Designing a small protein to fit an acetyltransferase

How can one small protein satisfy a site that mixes acidic side chains, aromatic rings and exposed backbone? Polar groups need partners to replace the water they lose, while oily surfaces need a close fit. The target here is the [ribosomal protein bS18]-alanine N-acetyltransferase of an Actinomycetes bacterium, and the binder has 84 residues.

Target sequence: MIRLASAADLATIHGLEQILFPDDAWPLEKIDDDLHSPYARFVVADAEGQVAGYAIAQYLPGNDVADIQNIAVVESHRGRGVGAELLDNLIAWSVDQGASAIMLEVRDDNTVAQSLYASRGFAVIATRAQYYQPAGVDALVMRKEVSA

Starting binder: MKKRLYYDVGVKPKGKLSEEVRRLVEEFKEKAERIQEKAQKVGVSEEDIKEELEELKELERKIKEKAGDNVILVFLKRFAGKLQ

Folding the sequences together gives this model.
């Protein structure tokens, strides 16, 4: 079940960030800001009281492009469509907010995530050299057009 | 290699703005764009642009003081997207 994240999820999400993204974990303050942001959709995949994953998109006032900034699936829940459910929730929200397109950055070496995004109509439009540090991995910038 | 800095900007008029406020909003957009361009250069740190960031915050405060809810201004540091 996909539900909105709340302040009660802060510690859990922060802990998962340390486990899932040890080199690139978001700081607690960033996660807390996002949980309270009127410009964000922050959701949790809840599997019988356990957080199976979480995701966030941002749509700033005056812009026409929404950004998916984080999609994370707990290792024990991978391969069960959780990532796709999270992604689809953020796409629907972005469309409901009136976005004309959705963009994201994904590691060049994460072909599983790239395939999921391609299956939802995202296409690579640019590369950001060595965007992910310290490993020095490129980011692929992917974009999906959404019709009104 | 040091990661390039990225910032996101949102500007939305919600109501009528005086000519003075419209000029300040254009100044905000221009200053934000200059910060974005400078920050994306190789080797630029937050400390290198700290004065510009503080100037933008002060301009934002001045605009909100004069216009209240008639304009929305957002300037946010982008954190690296993490998609698994």
């Amino acid at each position: 079940m996909i539900r909105l994240a709340s302040a009660a999820d802060l510690a859990t999400i922060h802990g998962l960030e340390q486990i899932l993204f040890p080199d690139d974990a978001w700081p607690l303050e960033k996660i807390d800001d996002d949980l309270h942001s009127p410009y964000a959709r922050f959701v949790v995949a809840d599997a019988e009281g356990q957080v199976a994953g979480y995701a966030i998109a941002q749509y700033l006032p005056g812009n026409d492009v929404a950004d998916i900034q984080n999609i994370a699936v707990v290792e024990s829940h991978r391969g069960r469509g959780v990532g796709a459910e999270l992604l689809d929730n953020l796409i629907a929200w972005s469309v409901d907010q009136g976005a004309s397109a959705i963009m994201l950055e994904v590691r060049d070496d994460n072909t599983v995530a790239q395939s999921l995004y391609a299956s939802r109509g995202f296409a690579v439009i640019a590369t950001r050299a060595q965007y992910y540090q310290p490993a020095g991995v490129d980011a692929l910038v992917m974009r999906k057009e959404v019709s009104a | 290699m040091k990661k390039r800095l990225y910032y996101d900007v949102g500007v939305k008029p919600k109501g009528k703005l005086s000519e003075e406020v419209r000029r300040l909003v254009e100044e905000f957009k221009e200053k934000a764009e200059r910060i974005q361009e400078k920050a994306q250069k190789v080797g630029v740190s937050e400390e290198d642009i700290k004065e510009e960031l503080e100037e933008l915050k002060e301009l934002e405060r001045k605009i909100k003081e004069k216009a209240g809810d008639n304009v929305i201004l957002v300037f946010l540091k982008r954190f690296a997207g993490k998609l698994q």

All the complexes are modelled, so every structure and binding outcome is a prediction rather than a measurement. Each candidate mutates the working design, the best binder so far, and is compared with it.

Q: What does Lys82→His do in the binder's C-terminal loop?

A: It ranks about the same. Lysine forms a salt bridge with the target's Glu17 and touches its Phe21 and Trp26. Histidine hydrogen-bonds to Glu17 instead, keeping Phe21 but losing Trp26. The trade appears even, and lysine stays.

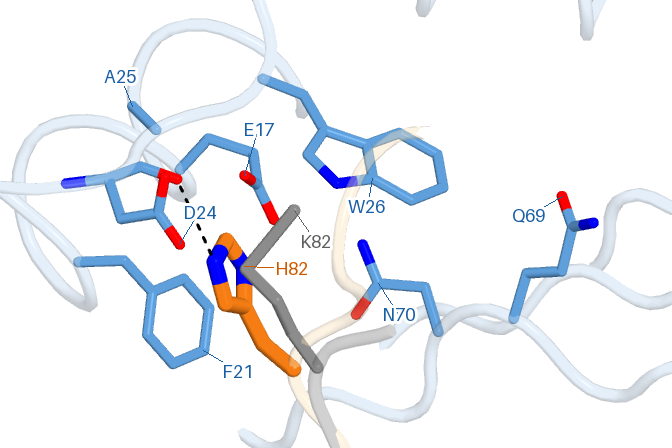
Lys82→His near the target's Glu17, Phe21 and Asp24, with the old side chain gray, the new one orange and target residues blue. The close-ups each come from a single predicted structure, whose polar contacts are dashed; a bond that most other predictions lack is treated as absent in the text.

Q: How does Lys2→Asn + Ala80→Pro fare?

A: The modelled interface improves, and this becomes the working design. Asn2 only grazes the target's Gln133. Like alanine, Pro80 lies against the target's Tyr131 and Tyr132 and bonds through its backbone to Trp26. Proline may stiffen the loop, but this candidate cannot separate the two mutations.

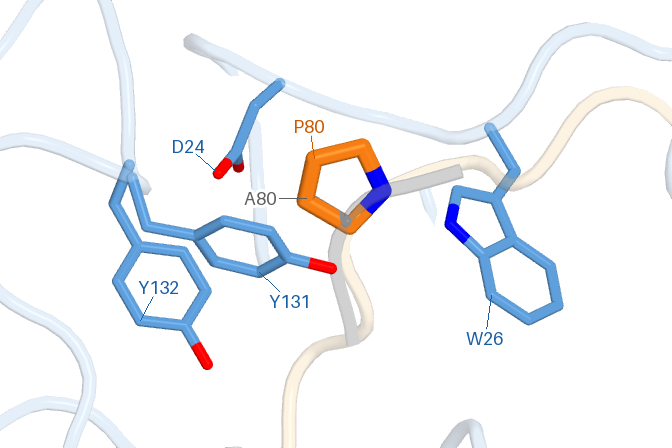
Ala80→Pro beside the target's Trp26, Tyr131 and Tyr132.

Q: What about Leu83→Gln, further along that loop?

A: The ranking barely moves. Leucine nestles among the target's Asn70, Ile71, Leu104 and Tyr117. Glutamine shifts toward the target's Val106 and Ala113, hydrogen-bonding to Tyr117 and the Glu105 backbone. Polar bonds may offset the lost oily contact. Leucine stays.

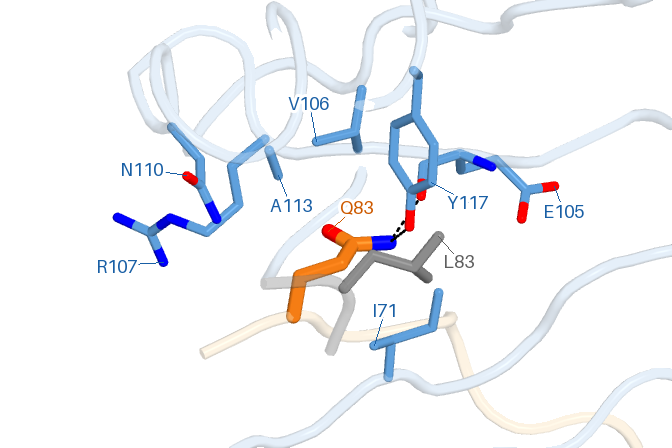
Leu83→Gln among the target's Ile71, Glu105, Val106 and Tyr117.

Q: What follows from Val11→Ala + Phe79→Leu?

A: It ranks far worse and is dropped. In the working design, Val11 bonds backbone to backbone with the target's Pro61, and Phe79 covers the target's Trp26, Pro27 and Lys30. The candidate has no reliable bound arrangement, so neither smaller side chain can be singled out.

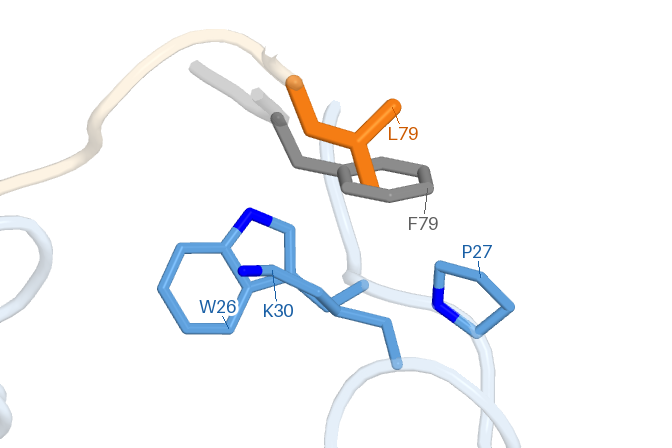
Phe79→Leu by the target's Trp26, Pro27 and Lys30.

Q: And Lys12→Arg + Phe79→Glu + Gln84→Phe?

A: This underperforms badly in silico and is discarded. Lys12 originally touches the target's Pro61, and Gln84 hydrogen-bonds to the target's Arg78 and Val73 backbone. Putting a charge on the patch Phe79 covered, or removing glutamine's amide, could be costly, but the new placement is too uncertain to tell.

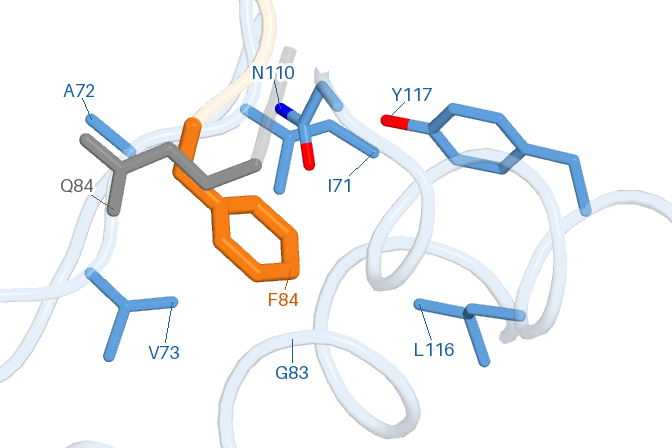
Gln84→Phe near the target's Ile71, Val73 and Tyr117.

Q: How does Lys3→Met + Pro80→Val + Lys82→Asp compare?

A: It is far inferior by the score and is set aside. Met3 only brushes the target, while Val80 keeps proline's contacts. Asp82 abandons the target's Glu17, Phe21 and Asp24 for a salt bridge with its Arg107. An acid plausibly suits lysine's acidic niche poorly, though the other mutations may contribute.

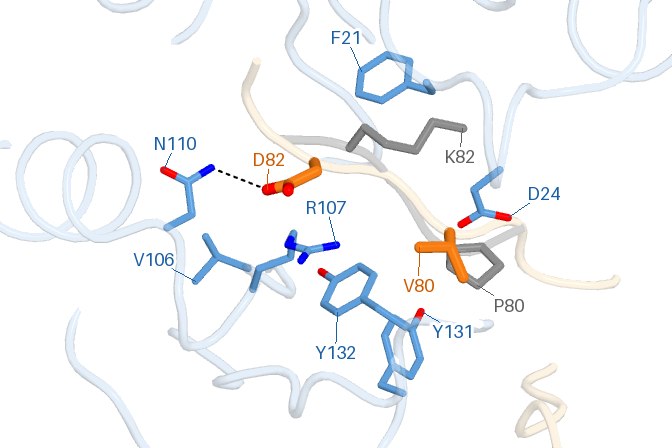
Lys82→Asp + Pro80→Val near the target's Asp24, Arg107, Tyr131 and Tyr132.

Q: What happens with Asp8→Ser + Pro80→Leu?

A: The modelled interface deteriorates sharply, so neither is kept. In the binder's first strand, Ser8 loses aspartate's hydrogen bond to the target's Gln58. Leu80 still meets the target's Tyr131 but loses Tyr132 and the backbone bond to Trp26, perhaps through its bulk. Either mutation could be responsible.

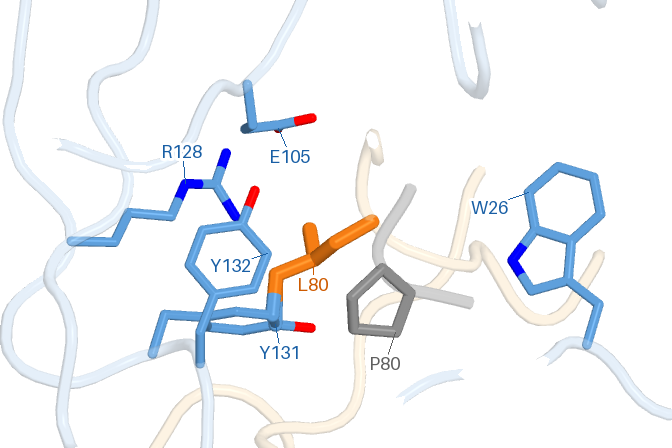
Pro80→Leu beside the target's Trp26, Tyr131 and Tyr132.

Q: What is the effect of Arg78→Tyr in the binder's C-terminal loop?

A: It ranks far worse, and arginine stays. Arginine forms salt bridges with the target's Asp67 and Glu105, whereas neutral tyrosine only hydrogen-bonds to Glu105. Further along, the binder's backbone bonds to the target's Trp26 and Asn70 disappear. This lone mutation suggests that a positive charge here helps seat the loop.

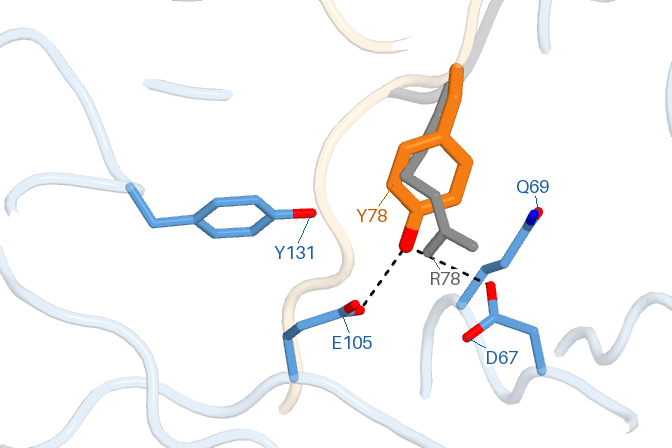
Arg78→Tyr facing the target's Asp67 and Glu105.

Q: What does Lys82→His do with Asn2 and Pro80 in place?

A: It outperforms the working design in silico and replaces it. Histidine again swaps the salt bridge to the target's Glu17 for a hydrogen bond, but now also bonds to the Asp24 side chain and touches Ala25. The earlier tie suggests that its benefit depends on the surrounding binder, perhaps on nearby Pro80.

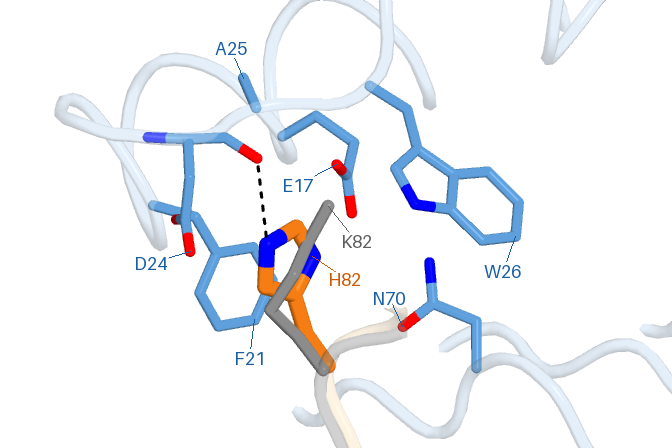
Lys82→His among the target's Glu17, Phe21, Asp24 and Ala25.

Q: Does Leu83→Met change anything?

A: The two rank about level, so leucine remains. Methionine keeps contact with the target's Ile68, Leu104 and Tyr117 and the backbone bond to Asn110, adding Ile71 and Val106 while losing Gln69. A flexible side chain of similar size seems to fill the pocket comparably.

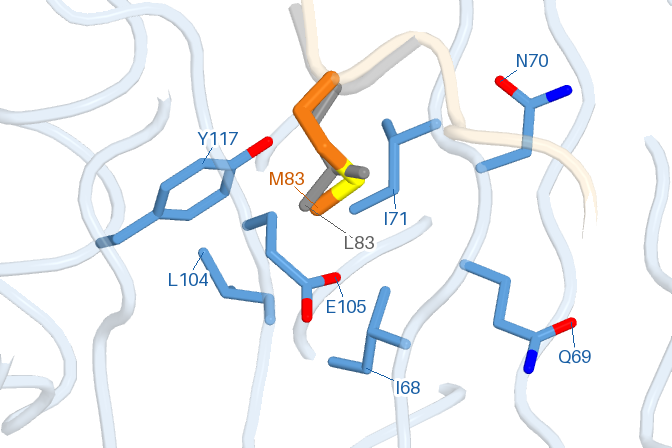
Leu83→Met among the target's Ile68, Ile71, Leu104 and Tyr117.

Q: How about Arg4→Trp + Gly10→Ala + Leu83→Phe?

A: By the score it is much inferior, and it is dropped. Trp4 spreads over the target's Arg128, Ala129 and Tyr131, Ala10 meets its Leu60, and Phe83 occupies leucine's pocket without touching Leu104. Meanwhile, the binder's Val9 and Val11 lose their backbone bonds to the target's Asn63 and Pro61. Added bulk may displace the strand, though no single mutation is isolated.

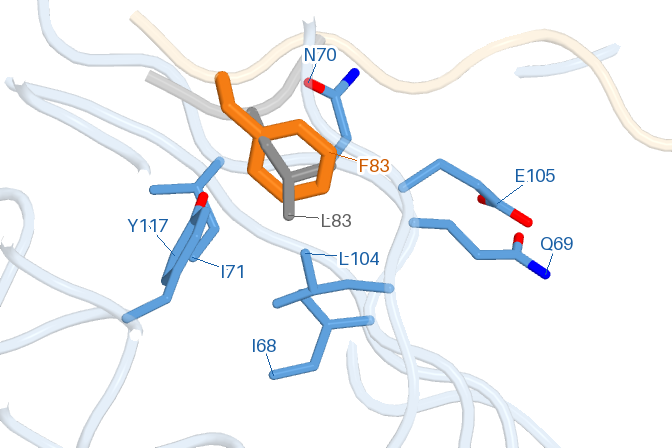
Leu83→Phe among the target's Ile68, Ile71, Leu104 and Tyr117.

Q: Where does Lys12→Asp + Leu76→Gln + Gly81→Ser land?

A: It ranks worse and is not kept. Gln76, in the binder's second strand, gains a hydrogen bond to the target's Gln58, and Ser81 gains one to its Glu105. However, Asp12 loses lysine's contact with the target's Gly62, and the binder's Pro80 and His82 lose links to the target's Tyr131 and Asn70, respectively. The new bonds may come at the expense of the loop's fit.

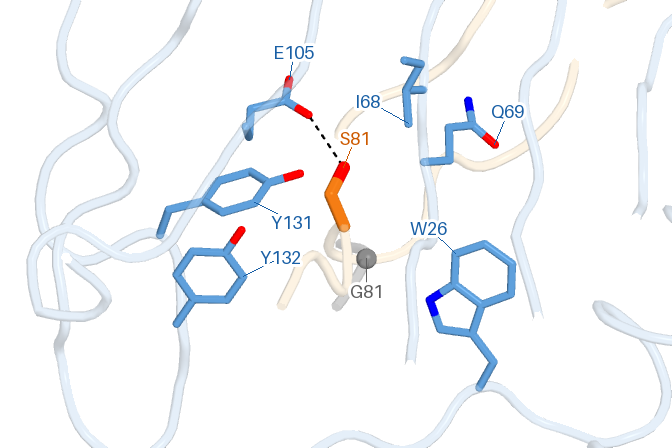
Gly81→Ser near the target's Gln69, Glu105 and Tyr132.

Q: What comes of Arg78→Ile + Phe79→Leu + Gln84→Arg?

A: The modelled interface deteriorates greatly, and the working design stands. Ile78 forfeits the salt bridges to the target's Asp67 and Glu105, echoing the tyrosine result. Leu79 retains phenylalanine's partners, but Arg84 leaves the target's Phe21 and brings a like charge close to the target's own Arg78. Both charge changes are plausible causes.

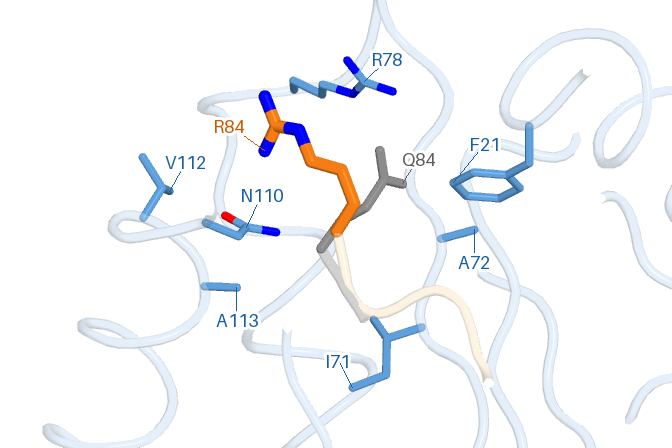
Gln84→Arg near the target's Phe21, Ile71 and Arg78.

Q: What does the reversion Pro80→Ala show?

A: It underperforms in silico, so proline stays. Alanine keeps the same contacts with the target's Trp26, Tyr131 and Tyr132, but the binder's His82 loses its bond to the target's Asp24 side chain. Proline is now tested alone, and its value may lie in shaping the loop for histidine.

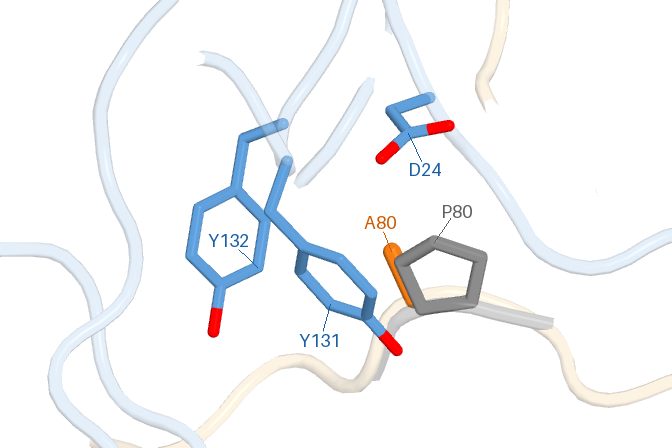
Pro80→Ala near the target's Asp24, Tyr131 and Tyr132.

Q: How does Met1→Ser + Asn2→Lys + Ser45→Thr perform?

A: It is superior by the score and becomes the working design. Loop positions 1 and 45 have no lasting target contact before or after, and Lys2 gives up asparagine's hydrogen bond to the target's Gln130. The contacts do not explain this gain.

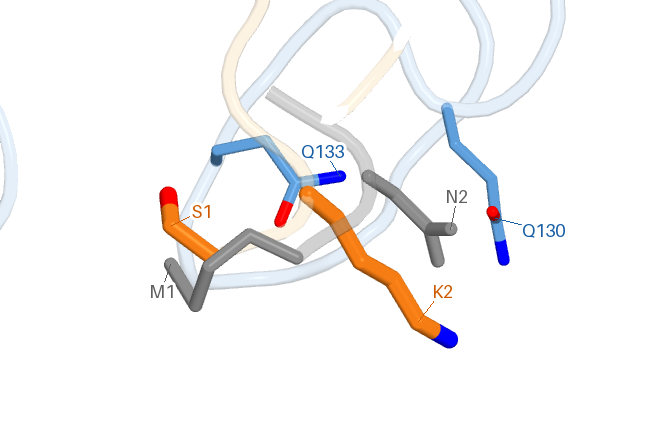
Asn2→Lys + Met1→Ser near the target's Gln130 and Gln133.

Q: And what does Asp8→Gln do?

A: The ranking is essentially unchanged, and aspartate stays. Glutamine keeps the hydrogen bond to the target's Gln58, adds bonds to its Asp67 and Gln69, and touches Leu60. The richer network brings no clear predicted benefit.

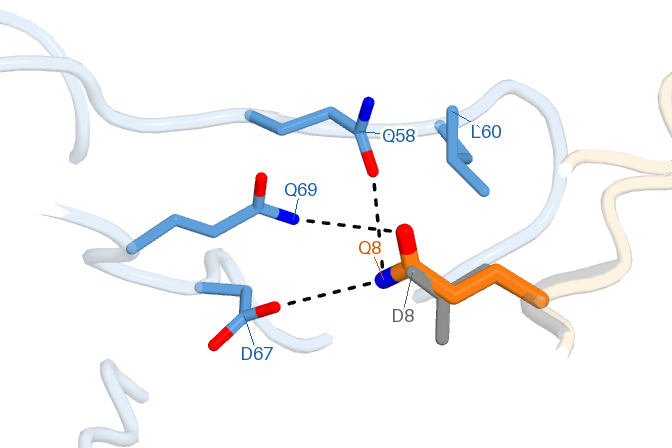
Asp8→Gln among the target's Gln58, Leu60, Asp67 and Gln69.

The best design overall carries Met1→Ser + Ser45→Thr + Ala80→Pro + Lys82→His, with position 2 back to lysine. It ranks far better than the start, and its predicted interface is confident.

Final binder: SKKRLYYDVGVKPKGKLSEEVRRLVEEFKEKAERIQEKAQKVGVTEEDIKEELEELKELERKIKEKAGDNVILVFLKRFPGHLQ

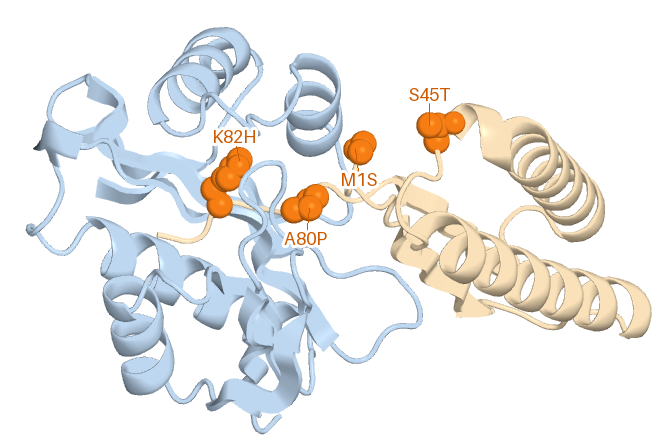
The final complex, with the target pale blue, the binder pale orange and side chains that differ from the start as orange spheres.

For this target, the predictions favor a binder anchored by its C-terminal loop. They support arginine at binder position 78, facing the target's Asp67 and Glu105, and proline at 80, against its Tyr131 and Tyr132. With that proline, they prefer histidine at 82, bonding to the target's Glu17 and Asp24. Binder position 83 tolerates leucine, methionine or glutamine. Phe79 over the target's Trp26 and Gln84 beside its Phe21 look worth keeping, although neither is tested alone.

The binder's first strand appears to supply a second anchor, with backbone bonds from positions 9 and 11 to the target's Asn63 and Pro61, and aspartate or glutamine at 8 reaching its Gln58. The predictions argue most clearly against losing the binder's Arg78 or Pro80. From combined mutations, they more tentatively discourage an acid at 82, a positive charge at 84, and bulk that disturbs the strand's backbone bonds.